Editing a minibinder against a Thiofilum sulfur oxidation protein

A leucine at the end of a helix, next to a hydrophobic stretch of loop, was the most distinctive residue of the site. Around it lay tyrosines, glutamines and several charged side chains. The target was an Alvin_2107 family globule sulfur oxidation protein from Thiofilum, and the binder was a helical minibinder of 82 residues.

Target sequence: MNQQYYQAVVTMEQAGTDPEFVQGFQCGYLLIPEREEQRITSAYEAGYAAGKEHDLAAYKQWTQTRK

Starting binder sequence: SLMSLREYITRLIEEDEDLKKLKNYEKVRNNIYYLVDLVEIEGASEKEVLKVLKDIVEGMDSKDRRMLTFYADEILKFRREN

A model of the two together, with the target as the first chain:
């Protein structure tokens, strides 16, 4: 049933998305509690918000294809 | 449901070729069954399961995390429906 989540993460992996963003997204989508504040990076925070909002496009700002 | 949570999840795992291809298949599978036992035997709430997941997923790469969280979601859905 969670095929949209699963496929979104596969897409992010294939796009070379910042691993911290991907971890945040995965946690936010399922509402897994955030890591400790001192270990929250900008990418993780953006990912968590995107996951919580089910925003499947935000990852594009966190890929390495931007040169 | 006439099927137990463990039976349901075991059937999903047996049919999941992508899970079996993971480098860390046994570790991820063991964590899936740990969550099953947490719910089925220990009676953990959704909130308690999510707190346990916080610690488990911290050290995983995205593929392992994706697989584990897919099953965690199935476990929690089963709990809500049964």
């Amino acid at each position: 049933m969670n095929q949209q989540y699963y496929q979104a993460v596969v897409t992010m992996e294939q796009a070379g998305t910042d691993p911290e963003f991907v971890q945040g997204f995965q946690c936010g989508y399922l509402l897994i509690p955030e890591r400790e504040e001192q270990r929250i990076t900008s990418a993780y925070e953006a990912g968590y918000a995107a996951g919580k909002e089910h925003d499947l496009a935000a990852y594009k700002q966190w890929t390495q294809t931007r040169k | 449901s006439l099927m137990s949570l463990r039976e349901y999840i075991t059937r999903l795992i047996e049919e999941d070729e992508d899970l079996k291809k993971l480098k860390n298949y046994e570790k991820v599978r063991n964590n899936i069954y740990y969550l099953v036992d947490l719910v089925e035997i220990e009676g953990a709430s959704e909130k308690e399961v999510l707190k346990v997941l916080k610690d488990i997923v911290e050290g995983m790469d995205s593929k392992d995390r994706r697989m584990l969280t897919f099953y965690a979601d199935e476990i929690l859905k089963f709990r809500r429906e049964n």

Every structure and every verdict on binding here came from computation, with no experimental measurement behind it. A script chose the edits, and each trial was built from and compared with the best design so far, called the reference.

The starting binder met the target with its fourth and fifth helices. On the fourth, Leu53 and Lys54 rested against the target's loop residues Ile32 and Pro33, while Glu58 reached target Gln23 and Arg35. On the fifth, Ser62 and Arg65 engaged the region around target Glu13, Gln23 and Gln26. Binder Arg66 lay across target Tyr6, Val9 and Val10 and formed a salt bridge with Glu13. Farther along, binder Met67, Thr69 and Asp73 met the target's first helix, with Thr69 also touching that helix-end leucine, Leu30.

Trial 1 put valine in place of Thr69, on the binder's fifth helix, and was predicted to be helpful. Threonine had hydrogen bonded to target Tyr5 and leaned on Leu30. Valine, nearly the same shape but with a methyl for the hydroxyl, packed against both, which suggested that this spot favored a nonpolar surface over the hydrogen bond. Elsewhere, binder Leu50 met target Leu30, binder Asp18 gained a hydrogen bond to target Tyr6, and a backbone hydrogen bond joined binder Arg66 to target Tyr5. Binder Glu58 lost its bond to target Gln23. The Val69 design became the reference.

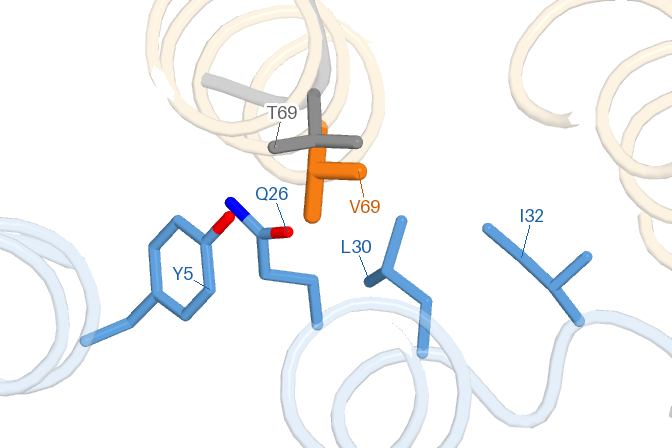
Valine (orange) in place of the binder's Thr69 (gray), with target Tyr5, Gln26, Leu30 and Ile32 in blue. The close-ups each come from a single predicted structure, whose polar contacts are dashed; some don't hold up in repeat predictions, and the text doesn't count them.

In trial 2, aspartate in place of Glu58 on the fourth helix was predicted to be harmless, bringing no clear change. In the reference, the glutamate now formed a salt bridge with target Arg39, and the shorter acid kept that pairing. The extra reach of glutamate appeared unnecessary, but with nothing gained the edit was not kept.

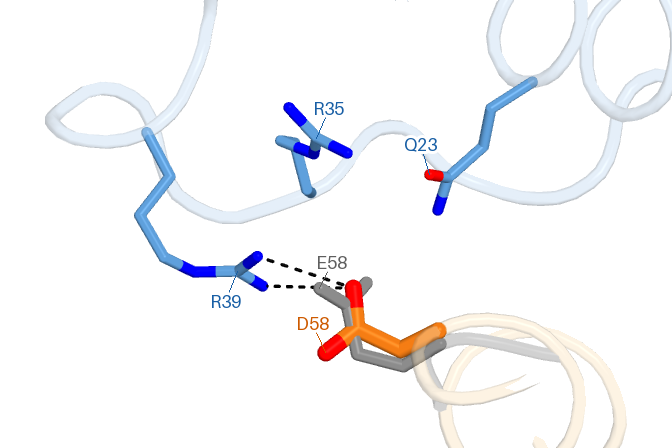
Aspartate in place of the binder's Glu58, with target Gln23, Arg35 and Arg39.

Methionine in place of Asp73, on the fifth helix, was predicted to be helpful in trial 3. Aspartate had hydrogen bonded to target Asn2 and touched both Asn2 and Leu30. Methionine gave up the hydrogen bond, kept both neighbors and extended to target Tyr5 and Tyr29. A long, flexible, nonpolar chain probably suited this patch of rings and leucine better than a carboxylate, which is costly to take out of water. Met73 joined Val69 in the reference.

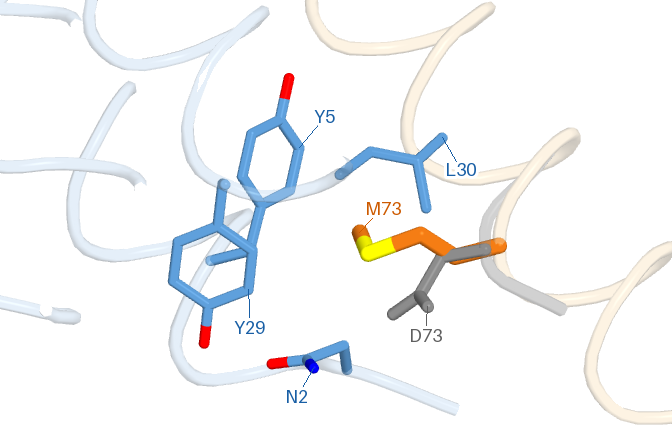
Methionine in place of the binder's Asp73, with target Asn2, Tyr5, Tyr29 and Leu30.

Trial 4 tried isoleucine in place of Val69, and the predicted effect was neutral. Isoleucine retained valine's contacts with target Tyr5 and Leu30 and also reached Gln26 and Ile32. The position seemed to accept either branched hydrophobic residue, although touching more of the target brought no benefit. Valine stayed.

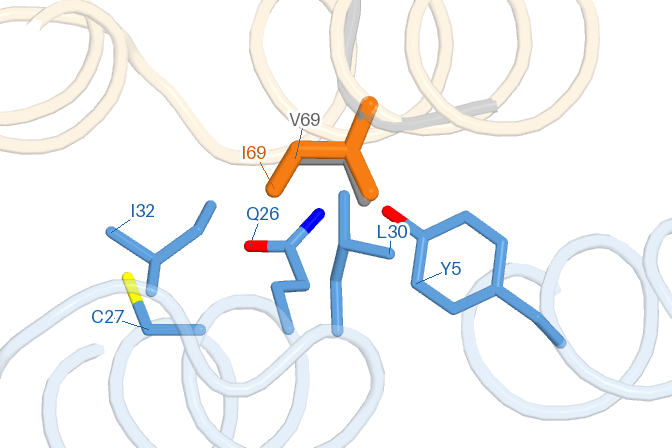
Isoleucine in place of the binder's Val69, with target Tyr5, Gln26, Cys27, Leu30 and Ile32.

For trial 5, alanine in place of Lys54 on the fourth helix was predicted to be harmless. Lysine had rested on target Pro33 and paired with Glu36, whereas alanine kept only the proline contact. Binder Leu50 also lost touch with target Ile32. The salt bridge apparently contributed little, as is common for charge pairs exposed to water. The reference kept Lys54.

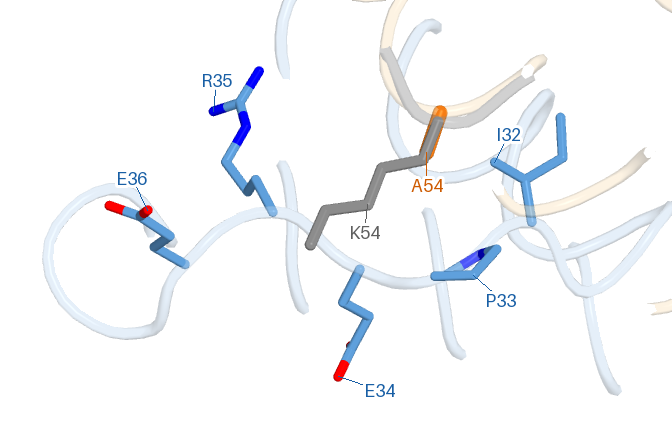
Alanine in place of the binder's Lys54, with the target stretch from Ile32 to Glu36.

Trial 6 combined lysine in place of Leu53, on the fourth helix, with arginine in place of Lys63, on the fifth, and the pair was predicted to be very harmful. Leucine had sat against target Ile32, and the new lysine lay against both Leu30 and Ile32. Position 63 only grazed target Glu13 before and after. Binder Leu50 lost its packing with target Ile32, as did binder Ser62 with target Glu13. A charge beside hydrophobic side chains was a plausible cause, but the trial did not separate the edits. Both were discarded.

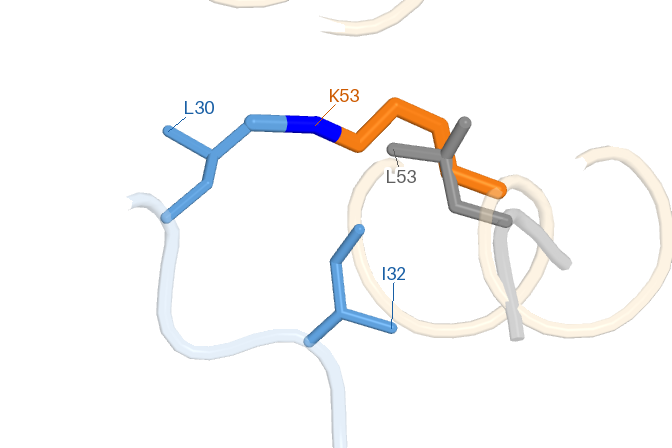
Lysine in place of the binder's Leu53, with target Leu30 and Ile32.

Glutamine in place of Glu58, in trial 7, was predicted to make no real difference. Glutamate by now formed salt bridges with target Arg35 and Arg39, and the neutral amide replaced them with a hydrogen bond to Arg39. A negative charge therefore seemed optional here. The reference was unchanged.

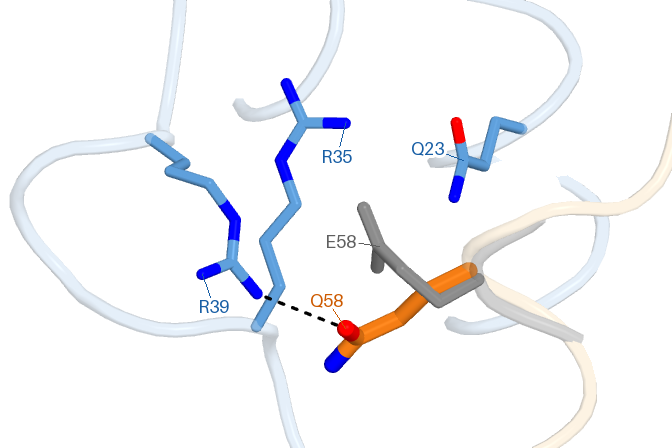
Glutamine in place of the binder's Glu58, with target Gln23, Arg35 and Arg39.

Trial 8 made two edits on the fifth helix, isoleucine in place of Phe70 and phenylalanine in place of Lys77, which together were predicted to be harmless. The ring at 70 had touched target Asn2 and Tyr6, and isoleucine kept those neighbors while adding Met1 and Tyr5. Neither residue at 77 made lasting contact with the target. An aromatic ring did not appear essential at 70, at least in this pairing. Neither edit was carried forward.

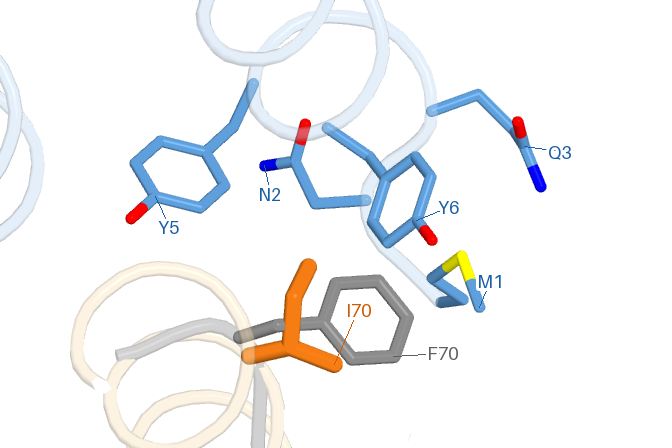
Isoleucine in place of the binder's Phe70, with target Met1, Asn2, Gln3, Tyr5 and Tyr6.

In trial 9, glutamate in place of Arg65 on the fifth helix was predicted to be severely harmful. Arginine had lain along target Gln23 and Gln26 and hydrogen bonded to the latter. Glutamate still touched both but made no such bond. The backbone hydrogen bond between binder Ser62 and target Gln26 vanished, although one formed between binder Arg66 and that glutamine, and binder Glu58 lost its salt bridge to target Arg35. Exchanging a long hydrogen bond donor for a shorter acceptor of opposite charge probably upset this polar network. Arg65 was retained.

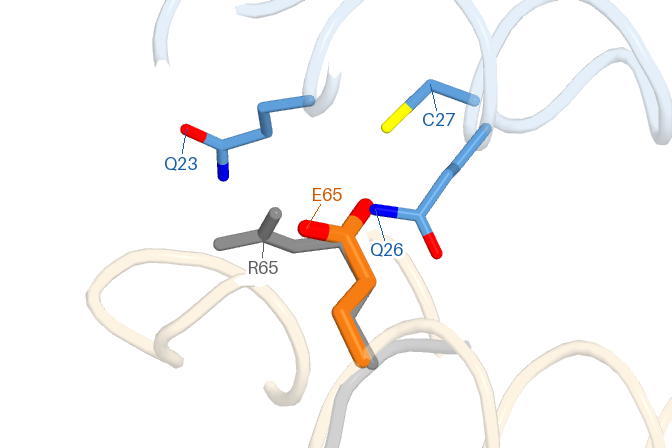
Glutamate in place of the binder's Arg65, with target Gln23, Gln26 and Cys27.

Trial 10 placed phenylalanine in place of Val57, on the fourth helix, an edit predicted to be very harmful. Valine had only brushed target Gln23 and Cys27, while the ring pressed against Cys27 and Ile32. Binder Lys54 gained a hydrogen bond to the backbone of target Glu34, but binder Val69 came off target Leu30 and binder Glu58 parted from target Arg35. The bulky ring may have acted as a wedge, making its own contacts at the expense of the surrounding fit. Valine remained.

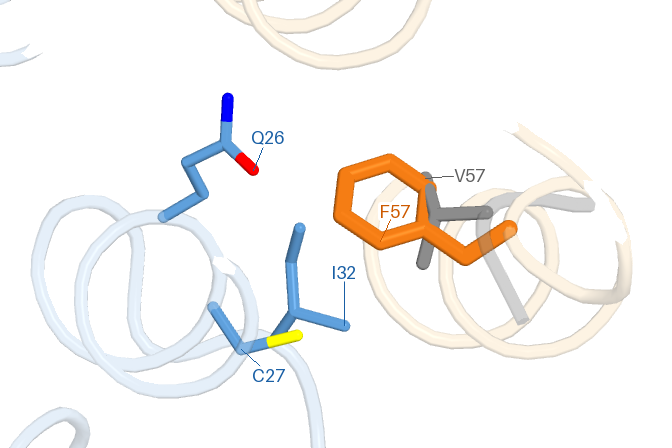
Phenylalanine in place of the binder's Val57, with target Gln26, Cys27 and Ile32.

Phenylalanine in place of Leu50, earlier on the same helix, was predicted to be strongly harmful in trial 11. Both side chains packed against target Leu30 and Ile32, so the contacts did not explain the result. A rigid, flat ring may simply have fitted the space less well than leucine. The edit was dropped.

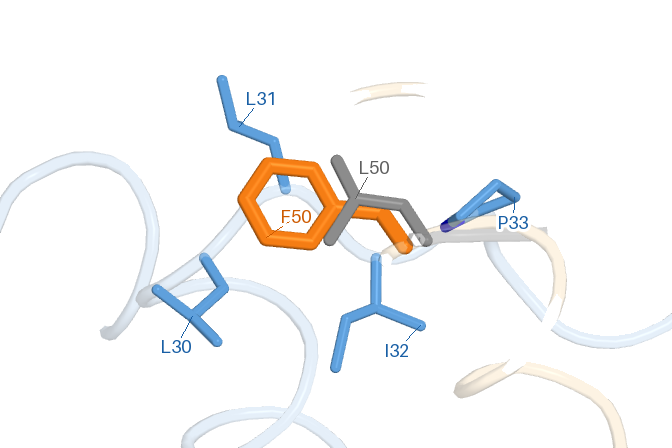
Phenylalanine in place of the binder's Leu50, with target Leu30, Leu31, Ile32 and Pro33.

Trial 12, with phenylalanine in place of Met73, was predicted to be harmful. The ring held on to target Asn2 and Leu30 but lost methionine's contacts with Tyr5 and Tyr29. Being hydrophobic seemed insufficient here, and methionine's flexibility was probably what let it reach the tyrosines, which aspartate had also missed. Met73 stayed in the reference.

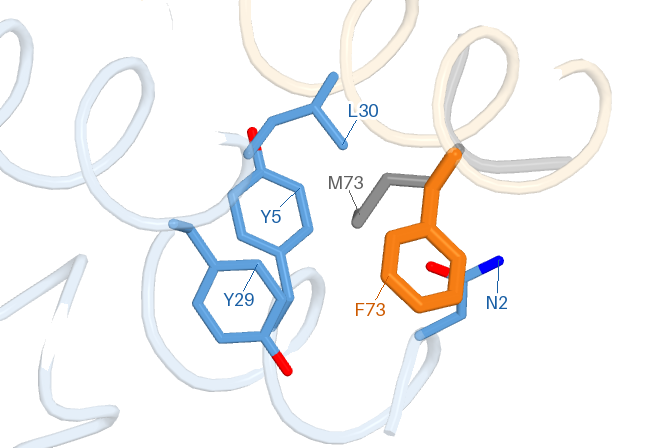
Phenylalanine in place of the binder's Met73, with target Asn2, Tyr5, Tyr29 and Leu30.

In trial 13, phenylalanine in place of Leu53 was predicted to be very harmful. The ring added target Leu30 to leucine's contact with Ile32, while binder Leu50 lost Ile32 and binder Arg66 gained packing against target Glu13. Leu50 had lost the same contact without penalty in trial 5, so that alone was an unlikely explanation. More plausibly, the larger residue crowded a space that leucine already filled well. Leu53 was kept.

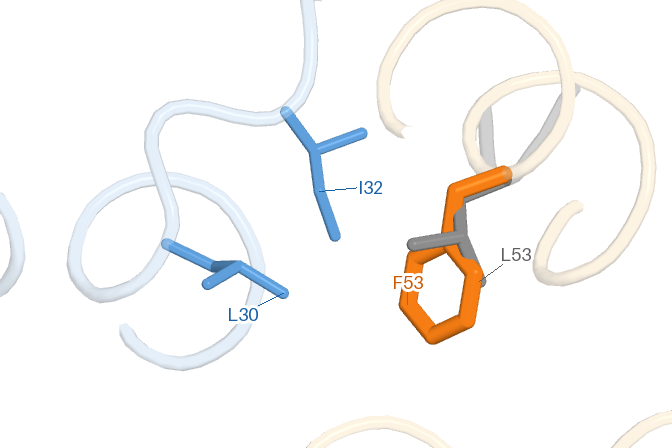
Phenylalanine in place of the binder's Leu53, with target Leu30 and Ile32.

Tyrosine in place of Asp18, on the binder's second helix, came out of trial 14 with a neutral prediction. In this comparison both residues made only glancing contact with target Tyr6. The position probably lay too far toward the rim for a larger side chain to matter, and aspartate remained.

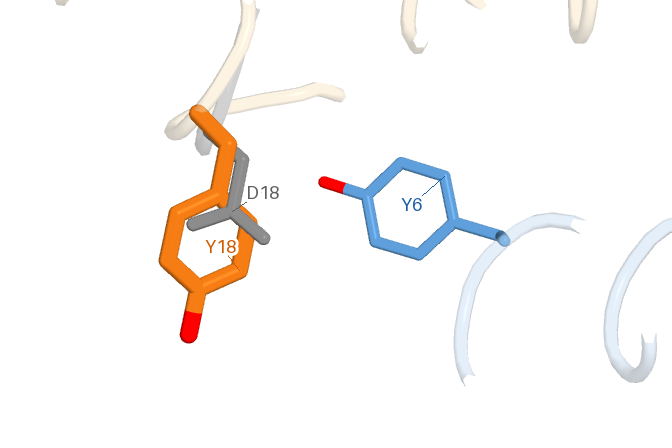
Tyrosine in place of the binder's Asp18, with target Tyr6.

Trial 15 paired aspartate in place of Glu58 with isoleucine in place of Val69 and was predicted to be harmless. Aspartate kept the salt bridge to target Arg39 but not the one to Arg35. Isoleucine again added target Gln26 and Ile32 to the contacts with Tyr5 and Leu30. Edits that had been neutral separately were neutral together, and the reference stood.

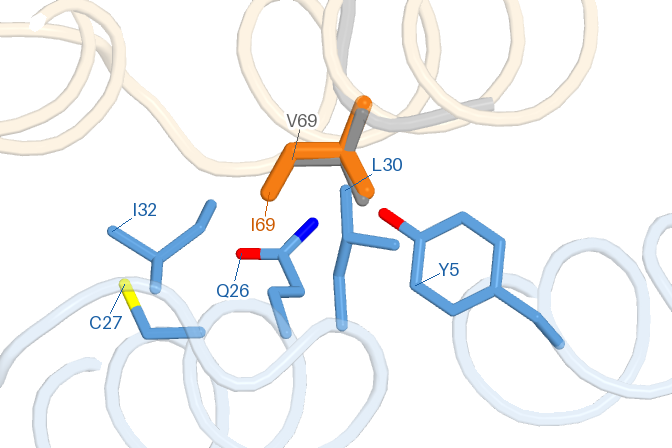
Isoleucine in place of the binder's Val69, with target Tyr5, Gln26, Cys27, Leu30 and Ile32.

Phenylalanine in place of Leu53 and leucine in place of Lys63, made together in trial 16, were predicted to be severely harmful. The ring again touched target Leu30 as well as Ile32, and position 63 still scarcely reached target Glu13. Binder Lys54 picked up a contact with target Ile32 as binder Leu50 lost its own, and binder Ser62 stopped packing against target Glu13. Since Phe53 alone had been very harmful, it was the likely cause, and Leu63 did not rescue it. Neither was kept.

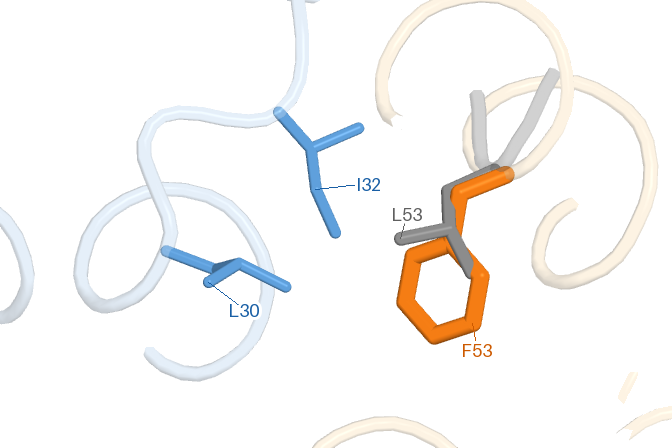
Phenylalanine in place of the binder's Leu53, with target Leu30 and Ile32.

In trial 17, isoleucine in place of Glu58 was predicted to be harmless. The salt bridges to target Arg35 and Arg39 disappeared, leaving only a faint contact with Gln23, while binder Phe70 gained a contact with target Tyr5. Alongside the aspartate and glutamine results, this suggested that these conspicuous charge pairs added little overall. The reference kept its glutamate.

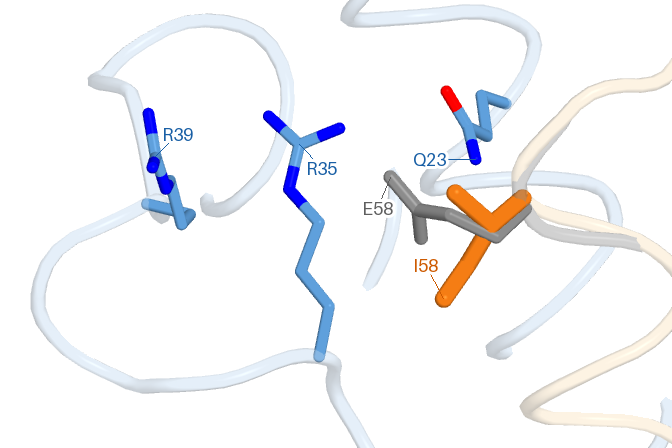
Isoleucine in place of the binder's Glu58, with target Gln23, Arg35 and Arg39.

Trial 18 introduced tyrosine in place of Leu76, on the fifth helix, and no appreciable change was predicted. Leucine had hardly reached target Leu30, whereas tyrosine rested against it, and binder Leu50 gained a contact with target Leu31. The added packing may have been too small to matter, or offset by the cost of accommodating a hydroxyl. The edit was not adopted.

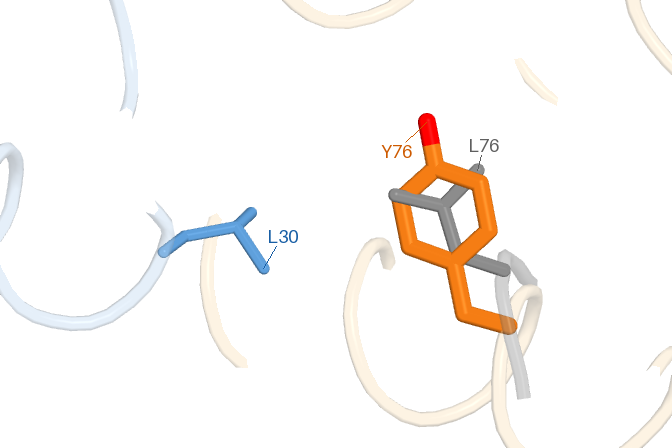
Tyrosine in place of the binder's Leu76, with target Leu30.

Trial 19 combined proline in place of Lys63 with phenylalanine in place of Leu76, and the pair was predicted to be helpful. Where the old residues had only skimmed the target, proline packed against its Glu13 and phenylalanine against its Leu30. Binder Phe70 also reached target Gln3. Proline is often well tolerated near the start of a helix and may have steadied the fifth, while phenylalanine offered a ring without tyrosine's hydroxyl. Neither edit was tested alone, so neither could be given the credit. Both entered the reference.

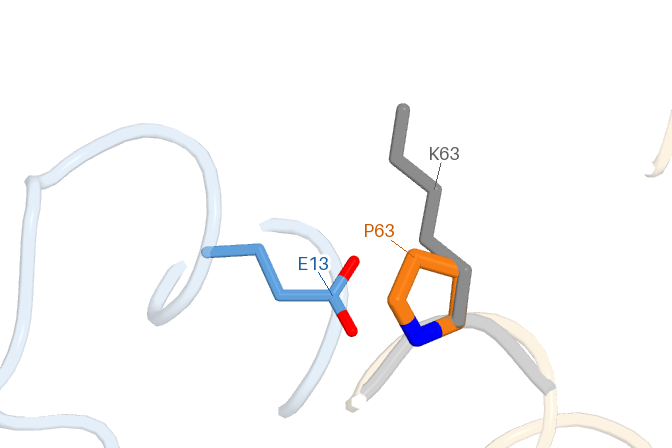
Proline in place of the binder's Lys63, with target Glu13.

That design, carrying Val69, Met73, Pro63 and Phe76, was the best overall. Its edits taken together were predicted to be very helpful relative to the start, and its interface was modelled with confidence.

Final binder sequence: SLMSLREYITRLIEEDEDLKKLKNYEKVRNNIYYLVDLVEIEGASEKEVLKVLKDIVEGMDSPDRRMLVFYAMEIFKFRREN

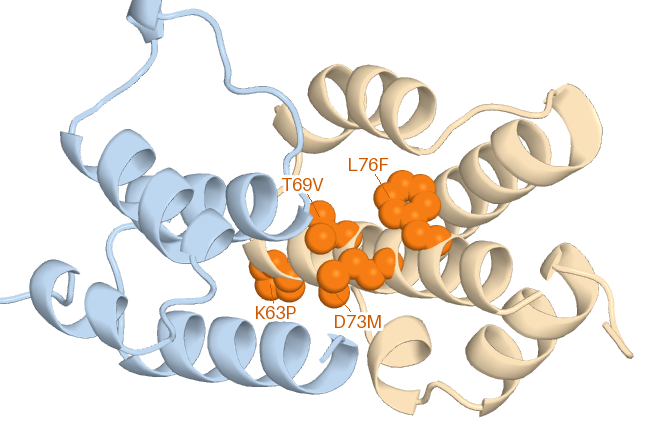
The whole final complex, with the target in pale blue, the binder in pale orange and the side chains that differ from the start as orange spheres.

The predictions favored a binder that covered target Leu30, Ile32, Tyr5 and Tyr29 with well-fitted nonpolar side chains. On the binder, that meant valine or isoleucine at 69, flexible methionine at 73, leucines at 50 and 53, and a small valine at 57, with Pro63 and Phe76 favored as a pair. Beside this patch they favored binder Arg65, hydrogen bonded to target Gln26. Binder Ser62 and Arg66 made polar contacts around target Glu13 and Tyr6 in both the starting and final models, though no edit tested them. Binder positions 18, 54 and 58 tolerated the changes tried, as did 70 and 77 together, and the salt bridges from 54 and 58 appeared dispensable. The predictions disfavored phenylalanine at 50, 53, 57 or 73, an acid at 65 or 73, and probably a charge at 53.